Designing a minibinder against a DUF1795 protein

The target is a DUF1795 domain-containing protein from Chromatiales, and the sequence used here may represent just one domain. The binding site spans several strands and their neighboring loops, mixing aromatic and charged side chains with leucines near the C-terminus.

Target sequence: MAINADGIGPLALGADYATAVAAAQRAAPDSAFAGPGCGGLDEVRFSGVLGTLPVSAMGMAEDERLVEIELGLDAPLQAEDQAACLALRDRFAETFVARFGSATEHWEIRKPVSREFMARTGPVVLVARWFSTGRSCYVSAVYGADPERFERQAGLGPLP

Starting minibinder, 64 residues: MSLEEVVREVIRGLPKRFRKRGDRYEMRSPFVIRHEGRRYLLHVFITVDKRTGKKTVEYRLVRI

Modelled complex:
């Protein structure tokens, strides 16, 4: 997948959603999917590789335009502690750092069962999300990151 | 924290990277929860109403 200043491969921030969907379907016909996402926004996603690492890209739309683009692993990695999760993120992020430079801003969000670590490099926020209860680590890179979105629970909402 | 509260907080923080199967979304990998010396396998399912966009979240918890 191509790492661009405004997005990933065929996905660009601010692009028209239908146009982005068509571009993703052309670029990755075997994996492209578009429709209502489990987070409540229309989304488009497709699979590929970052180097040799299997990854997937996801664009999320508001008002028919992409407002967020995420590249990451679909499955968690195992990490015994926060430092191990950060190390996994740093390895995942090598291509982004090579393109955009060392991170210029860092912050952390503490939640009851998780810790989320963000590092900004250029247009991208690099994310490590570590869950203490499972000792599991999710890593991703996000375009269009809004600090308020990282402070809100981005999950599934209240259980019934 | 009770197990129920732990489950809720885990689900609230999960990435929105679910696999679509028909009209349901499933976690791509189960999540292991450790709580009070016990281990549980968490499975999360989401249904989105095609007409309204409303989502319903269900889960199963299996002690292991």
């Amino acid at each position: 997948m191509a790492i661009n200043a405004d997005g990933i491969g065929p996905l660009a921030l601010g692009a028209d959603y239908a146009t982005a969907v068509a571009a993703a379907q052309r670029a990755a016909p075997d994996s492209a999917f578009a429709g209502p996402g489990c987070g409540g926004l229309d989304e488009v996603r497709f699979s590929g590789v970052l180097g040799t690492l299997p990854v997937s890209a996801m664009g999320m739309a508001e008002d028919e335009r992409l407002v967020e683009i995420e590249l990451g692993l679909d499955a968690p990695l195992q990490a015994e502690d926060q430092a191990a999760c950060l190390a996994l993120r740093d390895r995942f992020a090598e291509t982004f750092v090579a393109r955009f430079g060392s991170a210029t801003e860092h912050w952390e969000i503490r939640k009851p069962v998780s810790r989320e670590f963000m590092a900004r490099t250029g247009p991208v926020v690099l994310v490590a999300r570590w869950f203490s209860t499972g000792r599991s680590c999710y890593v991703s890179a996000v375009y269009g990151a809004d600090p308020e979105r990282f402070e809100r629970q981005a999950g599934l909402g209240p259980l019934p | 924290m009770s197990l129920e509260e732990v489950v809720r907080e885990v689900i609230r923080g999960l990435p929105k990277r679910f696999r679509k199967r028909g009209d349901r979304y499933e976690m791509r990998s189960p999540f292991v929860i450790r709580h009070e010396g016990r281990r549980y396998l968490l499975h999360v399912f989401i249904t989105v109403d095609k007409r309204t966009g409303k989502k319903t979240v269900e889960y199963r918890l299996v002690r292991i």

All structures and effects described here come from computation, not experiment. Each variant is made from the baseline, the best design so far, and compared with it. Replacements are always in the binder, and the residues they contact belong to the target.

1. What happens with R12→Y, K16→Y and Y25→E? R12 grazes target A154 to L156, K16 rests on target C38 and G39, and Y25 touches C38 and hydrogen-bonds to the backbone of target P36. Result: Predicted affinity is far lower. No reliable binding arrangement emerges, and the blame cannot be divided among the replacements.

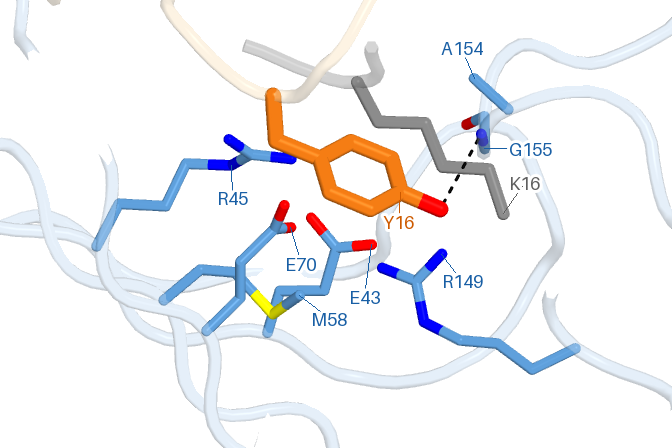
K16→Y is shown near target E43, R45 and E70, with the old side chain gray, the new one orange and target residues blue. Here and below, any dashes link polar atoms that lie close in one sampled model; a bond that most other predictions lack is treated as absent in the text.

2. How do G13→E and V32→P fare? G13, in the helix, barely reaches target R129, F131 and G155, while V32 skims target T133 and G134. Result: The calculation favors the pair, which becomes the baseline. E13 lies against target K111, V113 and F131 and hydrogen-bonds to S114 and the backbones of V113 and S114, while its own backbone bonds to R129. P32 settles on G134. Glutamate probably supplies hydrogen-bond acceptors where glycine has no side chain, though the two replacements are not separated here.

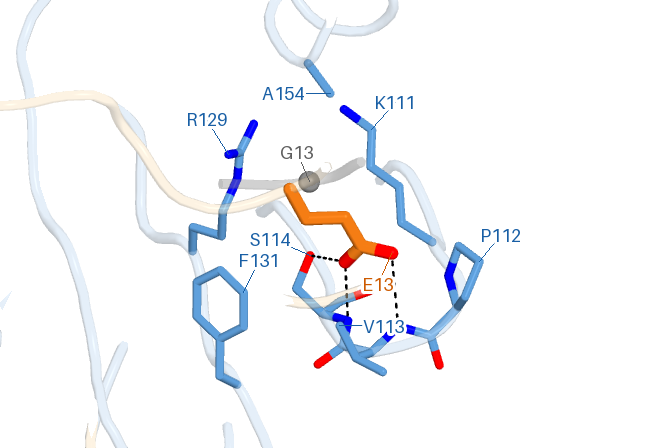
G13→E is shown with target K111, V113, S114, R129 and F131.

3. What follows from R8→P, E13→F and K55→I? R8 touches target L159, E13 bonds to target V113 and S114, and K55 contacts target C38. Result: The variant is strongly disfavored by the calculation and finds no dependable placement. Phenylalanine cannot reproduce glutamate's side-chain bonds, and proline may disrupt the helix.

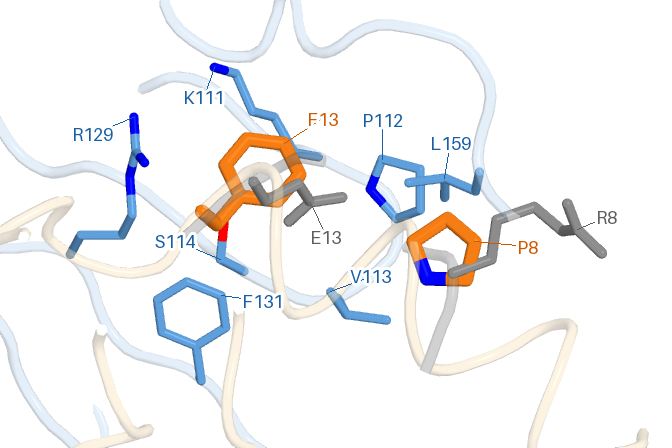
E13→F and R8→P are overlaid on the baseline's pose near target V113, S114 and L159.

4. What do K20→Y and P32→S do? K20 leans on target F33, and P32 on target G134. Result: Predicted affinity is lower. Y20 keeps the F33 contact, but S32 only brushes T133 and G134. Losing proline's close fit is a plausible cause, although Y20 may contribute.

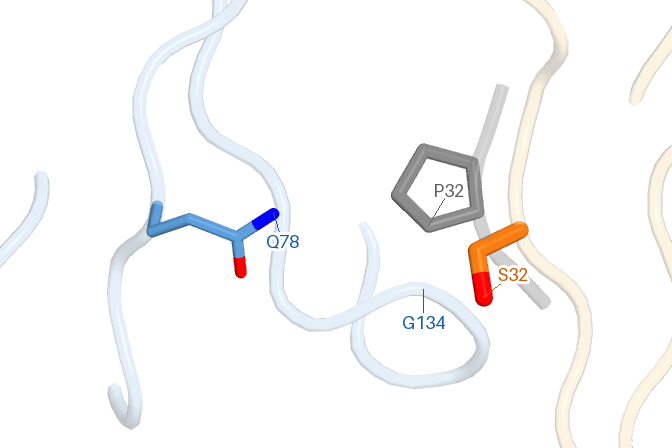
P32→S is shown with target Q78 and G134.

5. How does the binder respond to V10→I, E13→F and S29→F? V10 touches target V113, E13 bonds around target S114, and S29 grazes target A75 and P76. Result: A much weaker binder is expected, with no trustworthy model of the complex. E13→F, shared with variant 3, is a suspect, but it again has company.

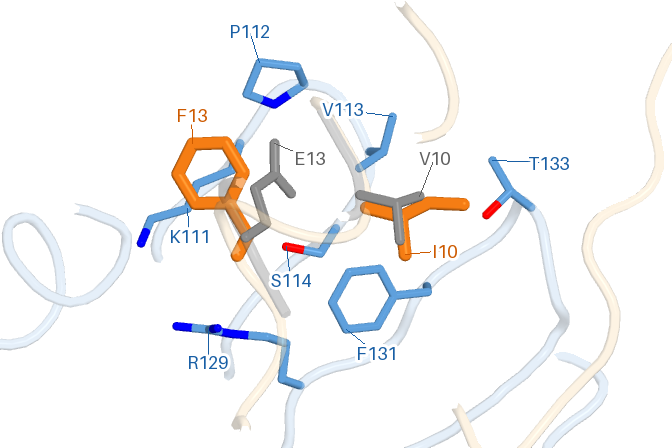
E13→F and V10→I are overlaid on the baseline's pose near target V113, F131 and T133.

6. What about E13→P alone? The glutamate sits against target K111, V113 and F131 and bonds to S114. Result: The replacement is predicted to be severely damaging, and the binder cannot be placed reliably. Proline removes the carboxylate and may also distort the helix.

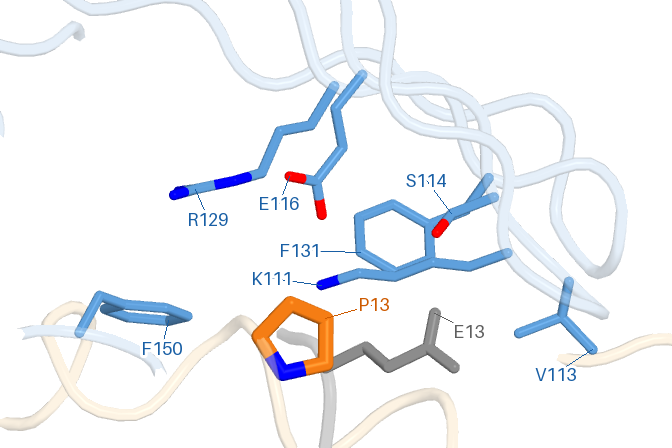
E13→P is shown with target K111, V113, S114 and F131.

7. What is the effect of R17→H? This loop arginine contacts target G72 and hydrogen-bonds to the backbones of L73 and V139. Result: The variant is expected to be a weaker binder. H17 makes only glancing contacts, and binder V57 and Y59 lose touch with target L156 and P160, respectively. Histidine is probably too short to reach the backbone groups that arginine engages.

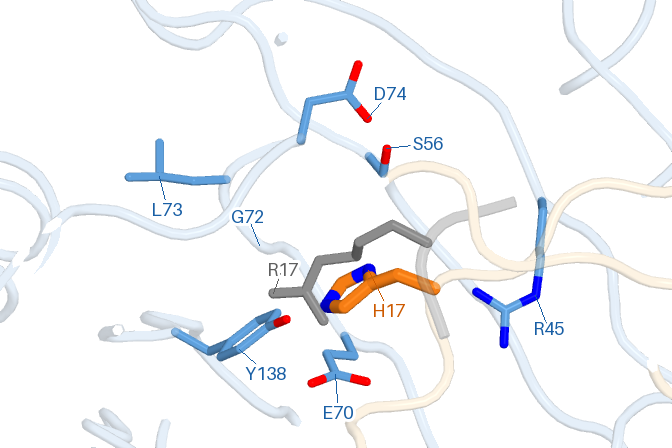
R17→H is shown with target G72, L73, D74 and Y138.

8. How do F31→I and R51→E compare with the baseline? F31 lies against target F131 and Y138, while R51 has no lasting contact. Result: The pair is predicted to be tolerated, with about the same affinity, and is not kept. I31 scarcely reaches Y138, but binder V10 gains target T133 and binder K16 forms a salt bridge with target E43, albeit near positively charged R45. These gains may offset the lost aromatic packing.

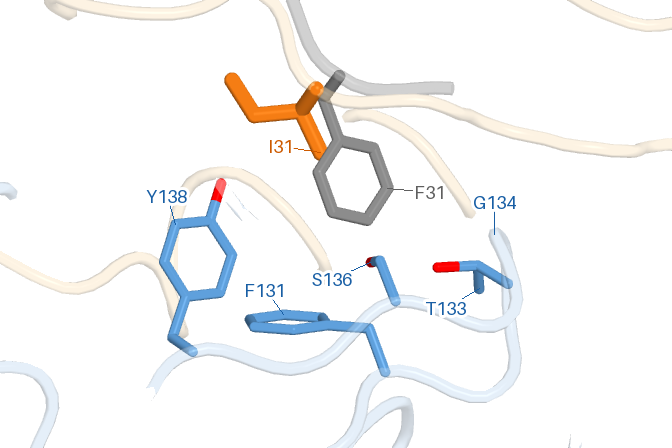
F31→I is shown with target F131, G134 and Y138.

9. What comes of I11→A and R12→I? I11 nestles against target L156 and L159, whereas R12 only skims target A154. Result: Predicted affinity is much lower. A11 barely meets L156, I12 makes only light contacts, and binder R8 and Y59 lose target L159 and P160. Alanine likely leaves a hydrophobic gap that the neighboring isoleucine does not fill.

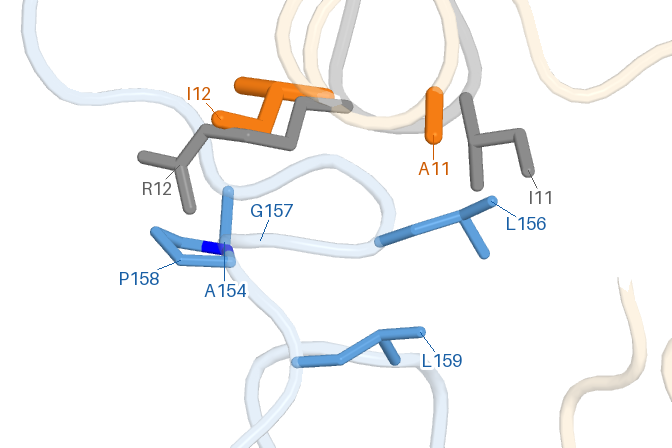
I11→A and R12→I are shown with target A154, L156 and L159.

10. What changes with L14→I and K16→Y? L14 contacts target Y138, while K16 touches target L156 and bonds through its backbone to target R45. Result: The calculation disfavors the variant. Those contacts survive and Y16 adds target G155, but binder R17 loses its V139 bond while gaining contact with D74, and binder R8 and Y59 lose packing at the target's C-terminus. The cost may therefore be indirect.

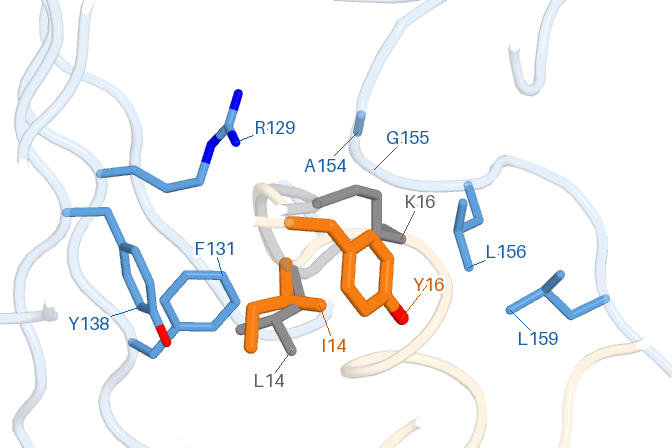
K16→Y and L14→I are shown with target Y138, G155 and L156.

11. How does V57→A fare? This strand valine touches both target L156 and L159. Result: The replacement is predicted to be damaging. A57 retains only L156, and binder Y59 loses target P160. Valine's branched side chain appears to span the leucines in a way that a methyl group cannot.

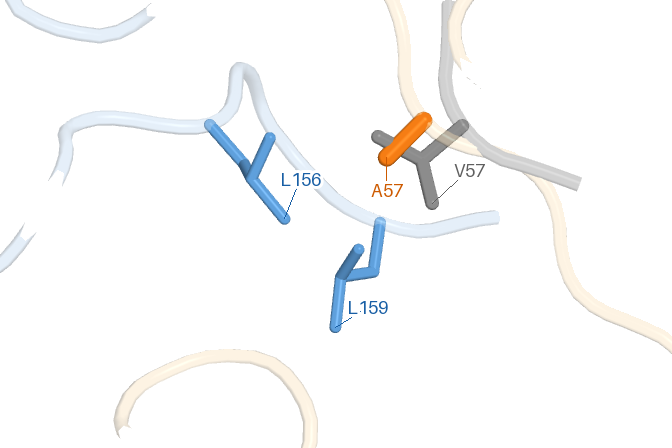
V57→A is shown with target L156 and L159.

12. What do R12→Q, K16→R and Y25→D bring? R12 grazes target A154, K16 engages target R45 and L156, and Y25 now rests on target F33. Result: A far weaker binder is expected, and no convincing complex forms in the model. As in variant 1, an acid replaces the ring at position 25, a possible cause, but both variants also alter positions 12 and 16.

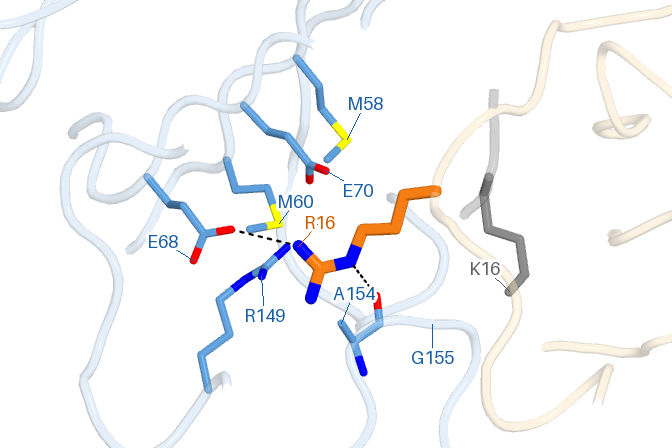
K16→R is shown with target M58, E68, E70 and R149.

13. What happens with R12→L alone? The arginine has only a faint contact with target A154. Result: The replacement is predicted to be advantageous and joins the baseline. L12 meets target L159, and this nonpolar contact may outweigh the hydrogen bonds lost from binder R17 to target V139 and from binder R28 to target S47.

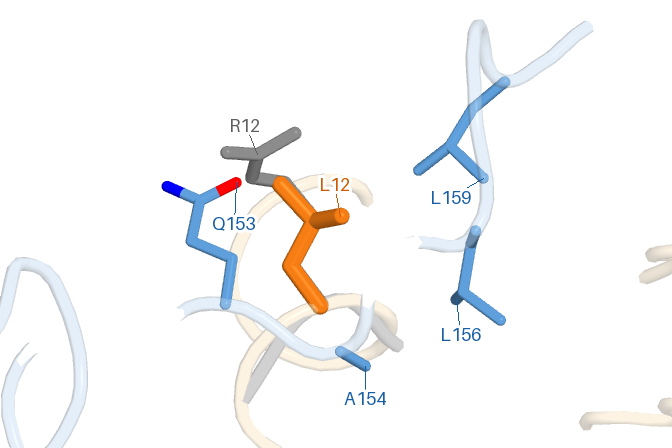
R12→L is shown with target A154, L156 and L159.

14. How do L12→R, L41→E and K55→P act together? L12 touches target L159, L41 makes no steady contact, and K55 contacts target C38 and bonds to its backbone. Result: Predicted affinity is higher, and all three are carried forward. The restored R12 keeps L159, E41 stays off the interface, and P55 fits against C38 and L156. Binder R17 regains target G72 and V139, while binder F18 loses C38. Proline's compact ring may suit this surface, but its share of the gain is not isolated.

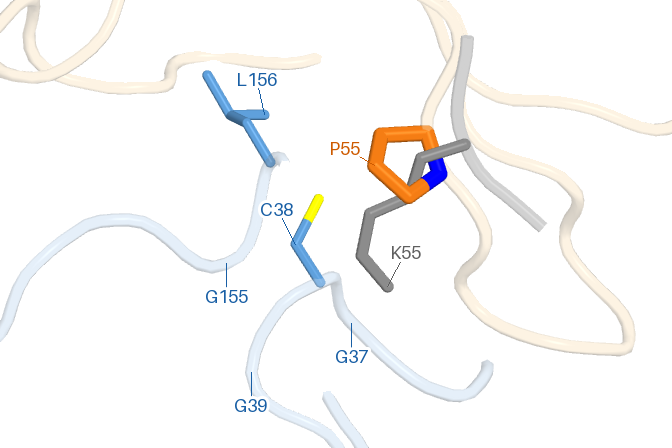
K55→P is shown with target C38, G39 and L156.

15. What follows from R12→E, R17→T and V57→P? R12 touches target L159, R17 bonds to the backbones of target L73 and V139, and V57 spans target L156 and L159. Result: The calculation heavily disfavors the variant and yields no reliable pose. Threonine's short reach, proline's disturbance of a strand and the charge reversal could each contribute.

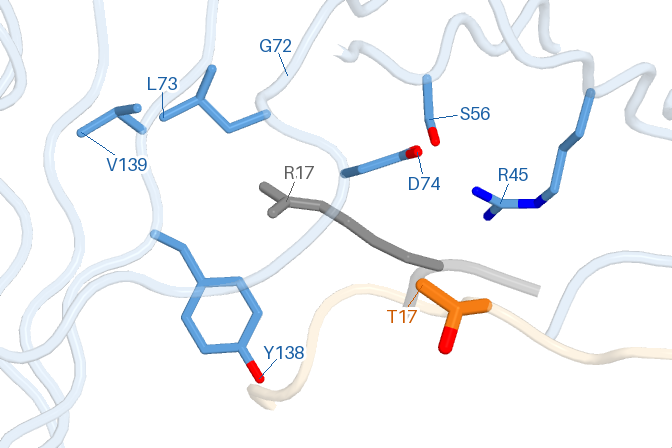
R17→T is shown with target G72, L73 and V139.

16. What is the effect of R8→A and P32→V? R8 lies on target L159 and bonds to the backbone of P160, while P32 sits on target G134. Result: Predicted affinity is far lower. A8 loses steady contact and V32 only grazes T133 and G134. Binder R12 and P55 lose leucine contacts, and binder R19 loses its salt bridge to target D74. New bridges to target E43 and E70 apparently cannot compensate for loosening two separate patches.

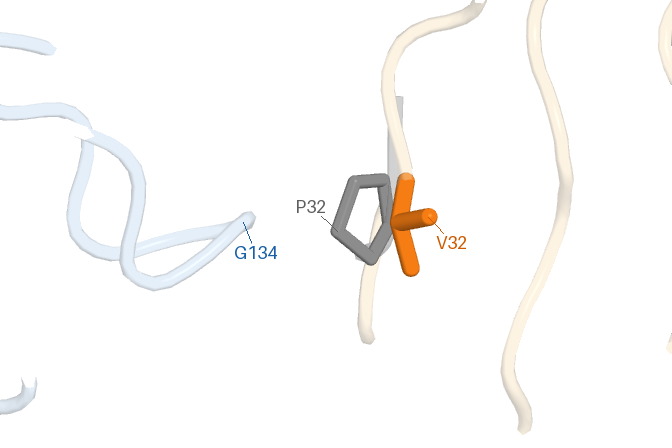
P32→V is shown with target G134.

17. What does E13→F do on its own? E13 still touches target K111 and F131 and bonds to V113, S114 and R129. Result: It is predicted to be highly damaging, leaving no credible binding arrangement. This replacement could thus suffice to explain variants 3 and 5, probably because a bulky nonpolar ring cannot satisfy the target's hydrogen-bond donors.

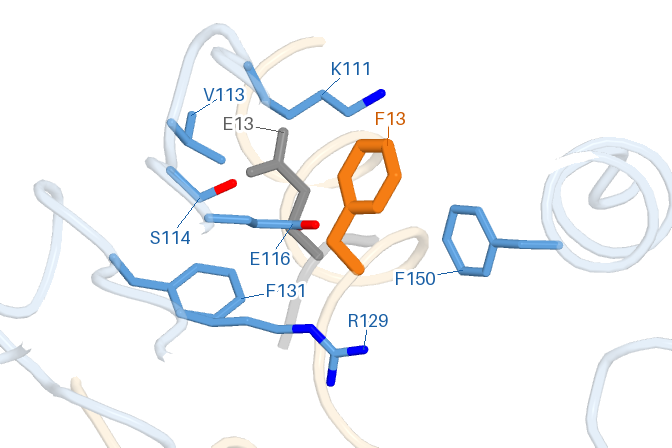
E13→F is shown with target K111, V113, S114 and R129.

18. How does R17→H fare on the present baseline? R17 contacts target G72 and bonds to the backbones of L73 and V139. Result: A much weaker binder is expected, a larger loss than in variant 7. H17 merely brushes target R45, S56 and L73. Binder F18 and F31 gain packing, but R19, I46 and Y59 lose target D74, L156 and P160, respectively. Arginine's reach again seems to matter.

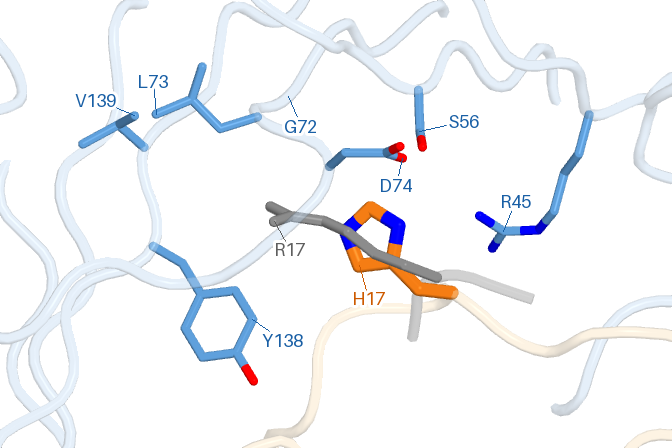
R17→H is shown with target R45, S56, L73 and V139.

The best design is variant 14, whose predicted affinity is far higher than that of the starting binder. It carries G13→E, V32→P, L41→E and K55→P, with position 12 back to arginine.

Final sequence: MSLEEVVREVIRELPKRFRKRGDRYEMRSPFPIRHEGRRYELHVFITVDKRTGKPTVEYRLVRI

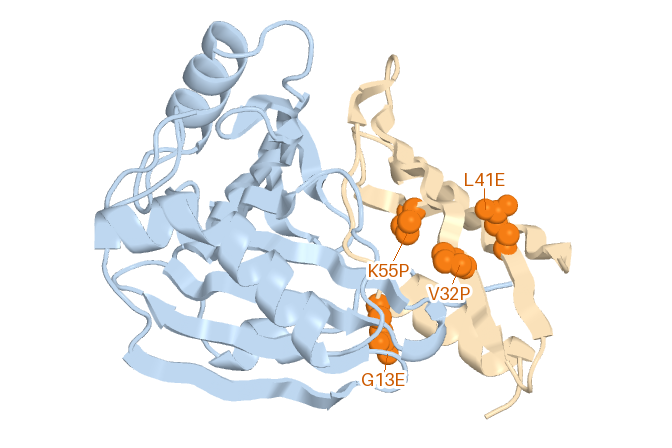
The final complex shows the target in pale blue and the binder in pale orange, with side chains that differ from the start as orange spheres.

Against this target, the predictions favor two polar anchors on the binder: glutamate at 13 to accept hydrogen bonds around target V113 and S114, and arginine at 17 to reach the backbones of target L73 and V139. They also favor covering target L156 and L159 with branched nonpolar side chains, as binder V57 and probably I11 do. Prolines at 32 and 55 fit against target G134 and C38, and binder R8 and Y25 appear worth keeping, although this evidence comes from combined replacements. Position 12 accommodates either leucine or arginine against target L159. The calculations argue against phenylalanine or proline at 13, shorter side chains at 17, and trimming the hydrophobic contacts to alanine.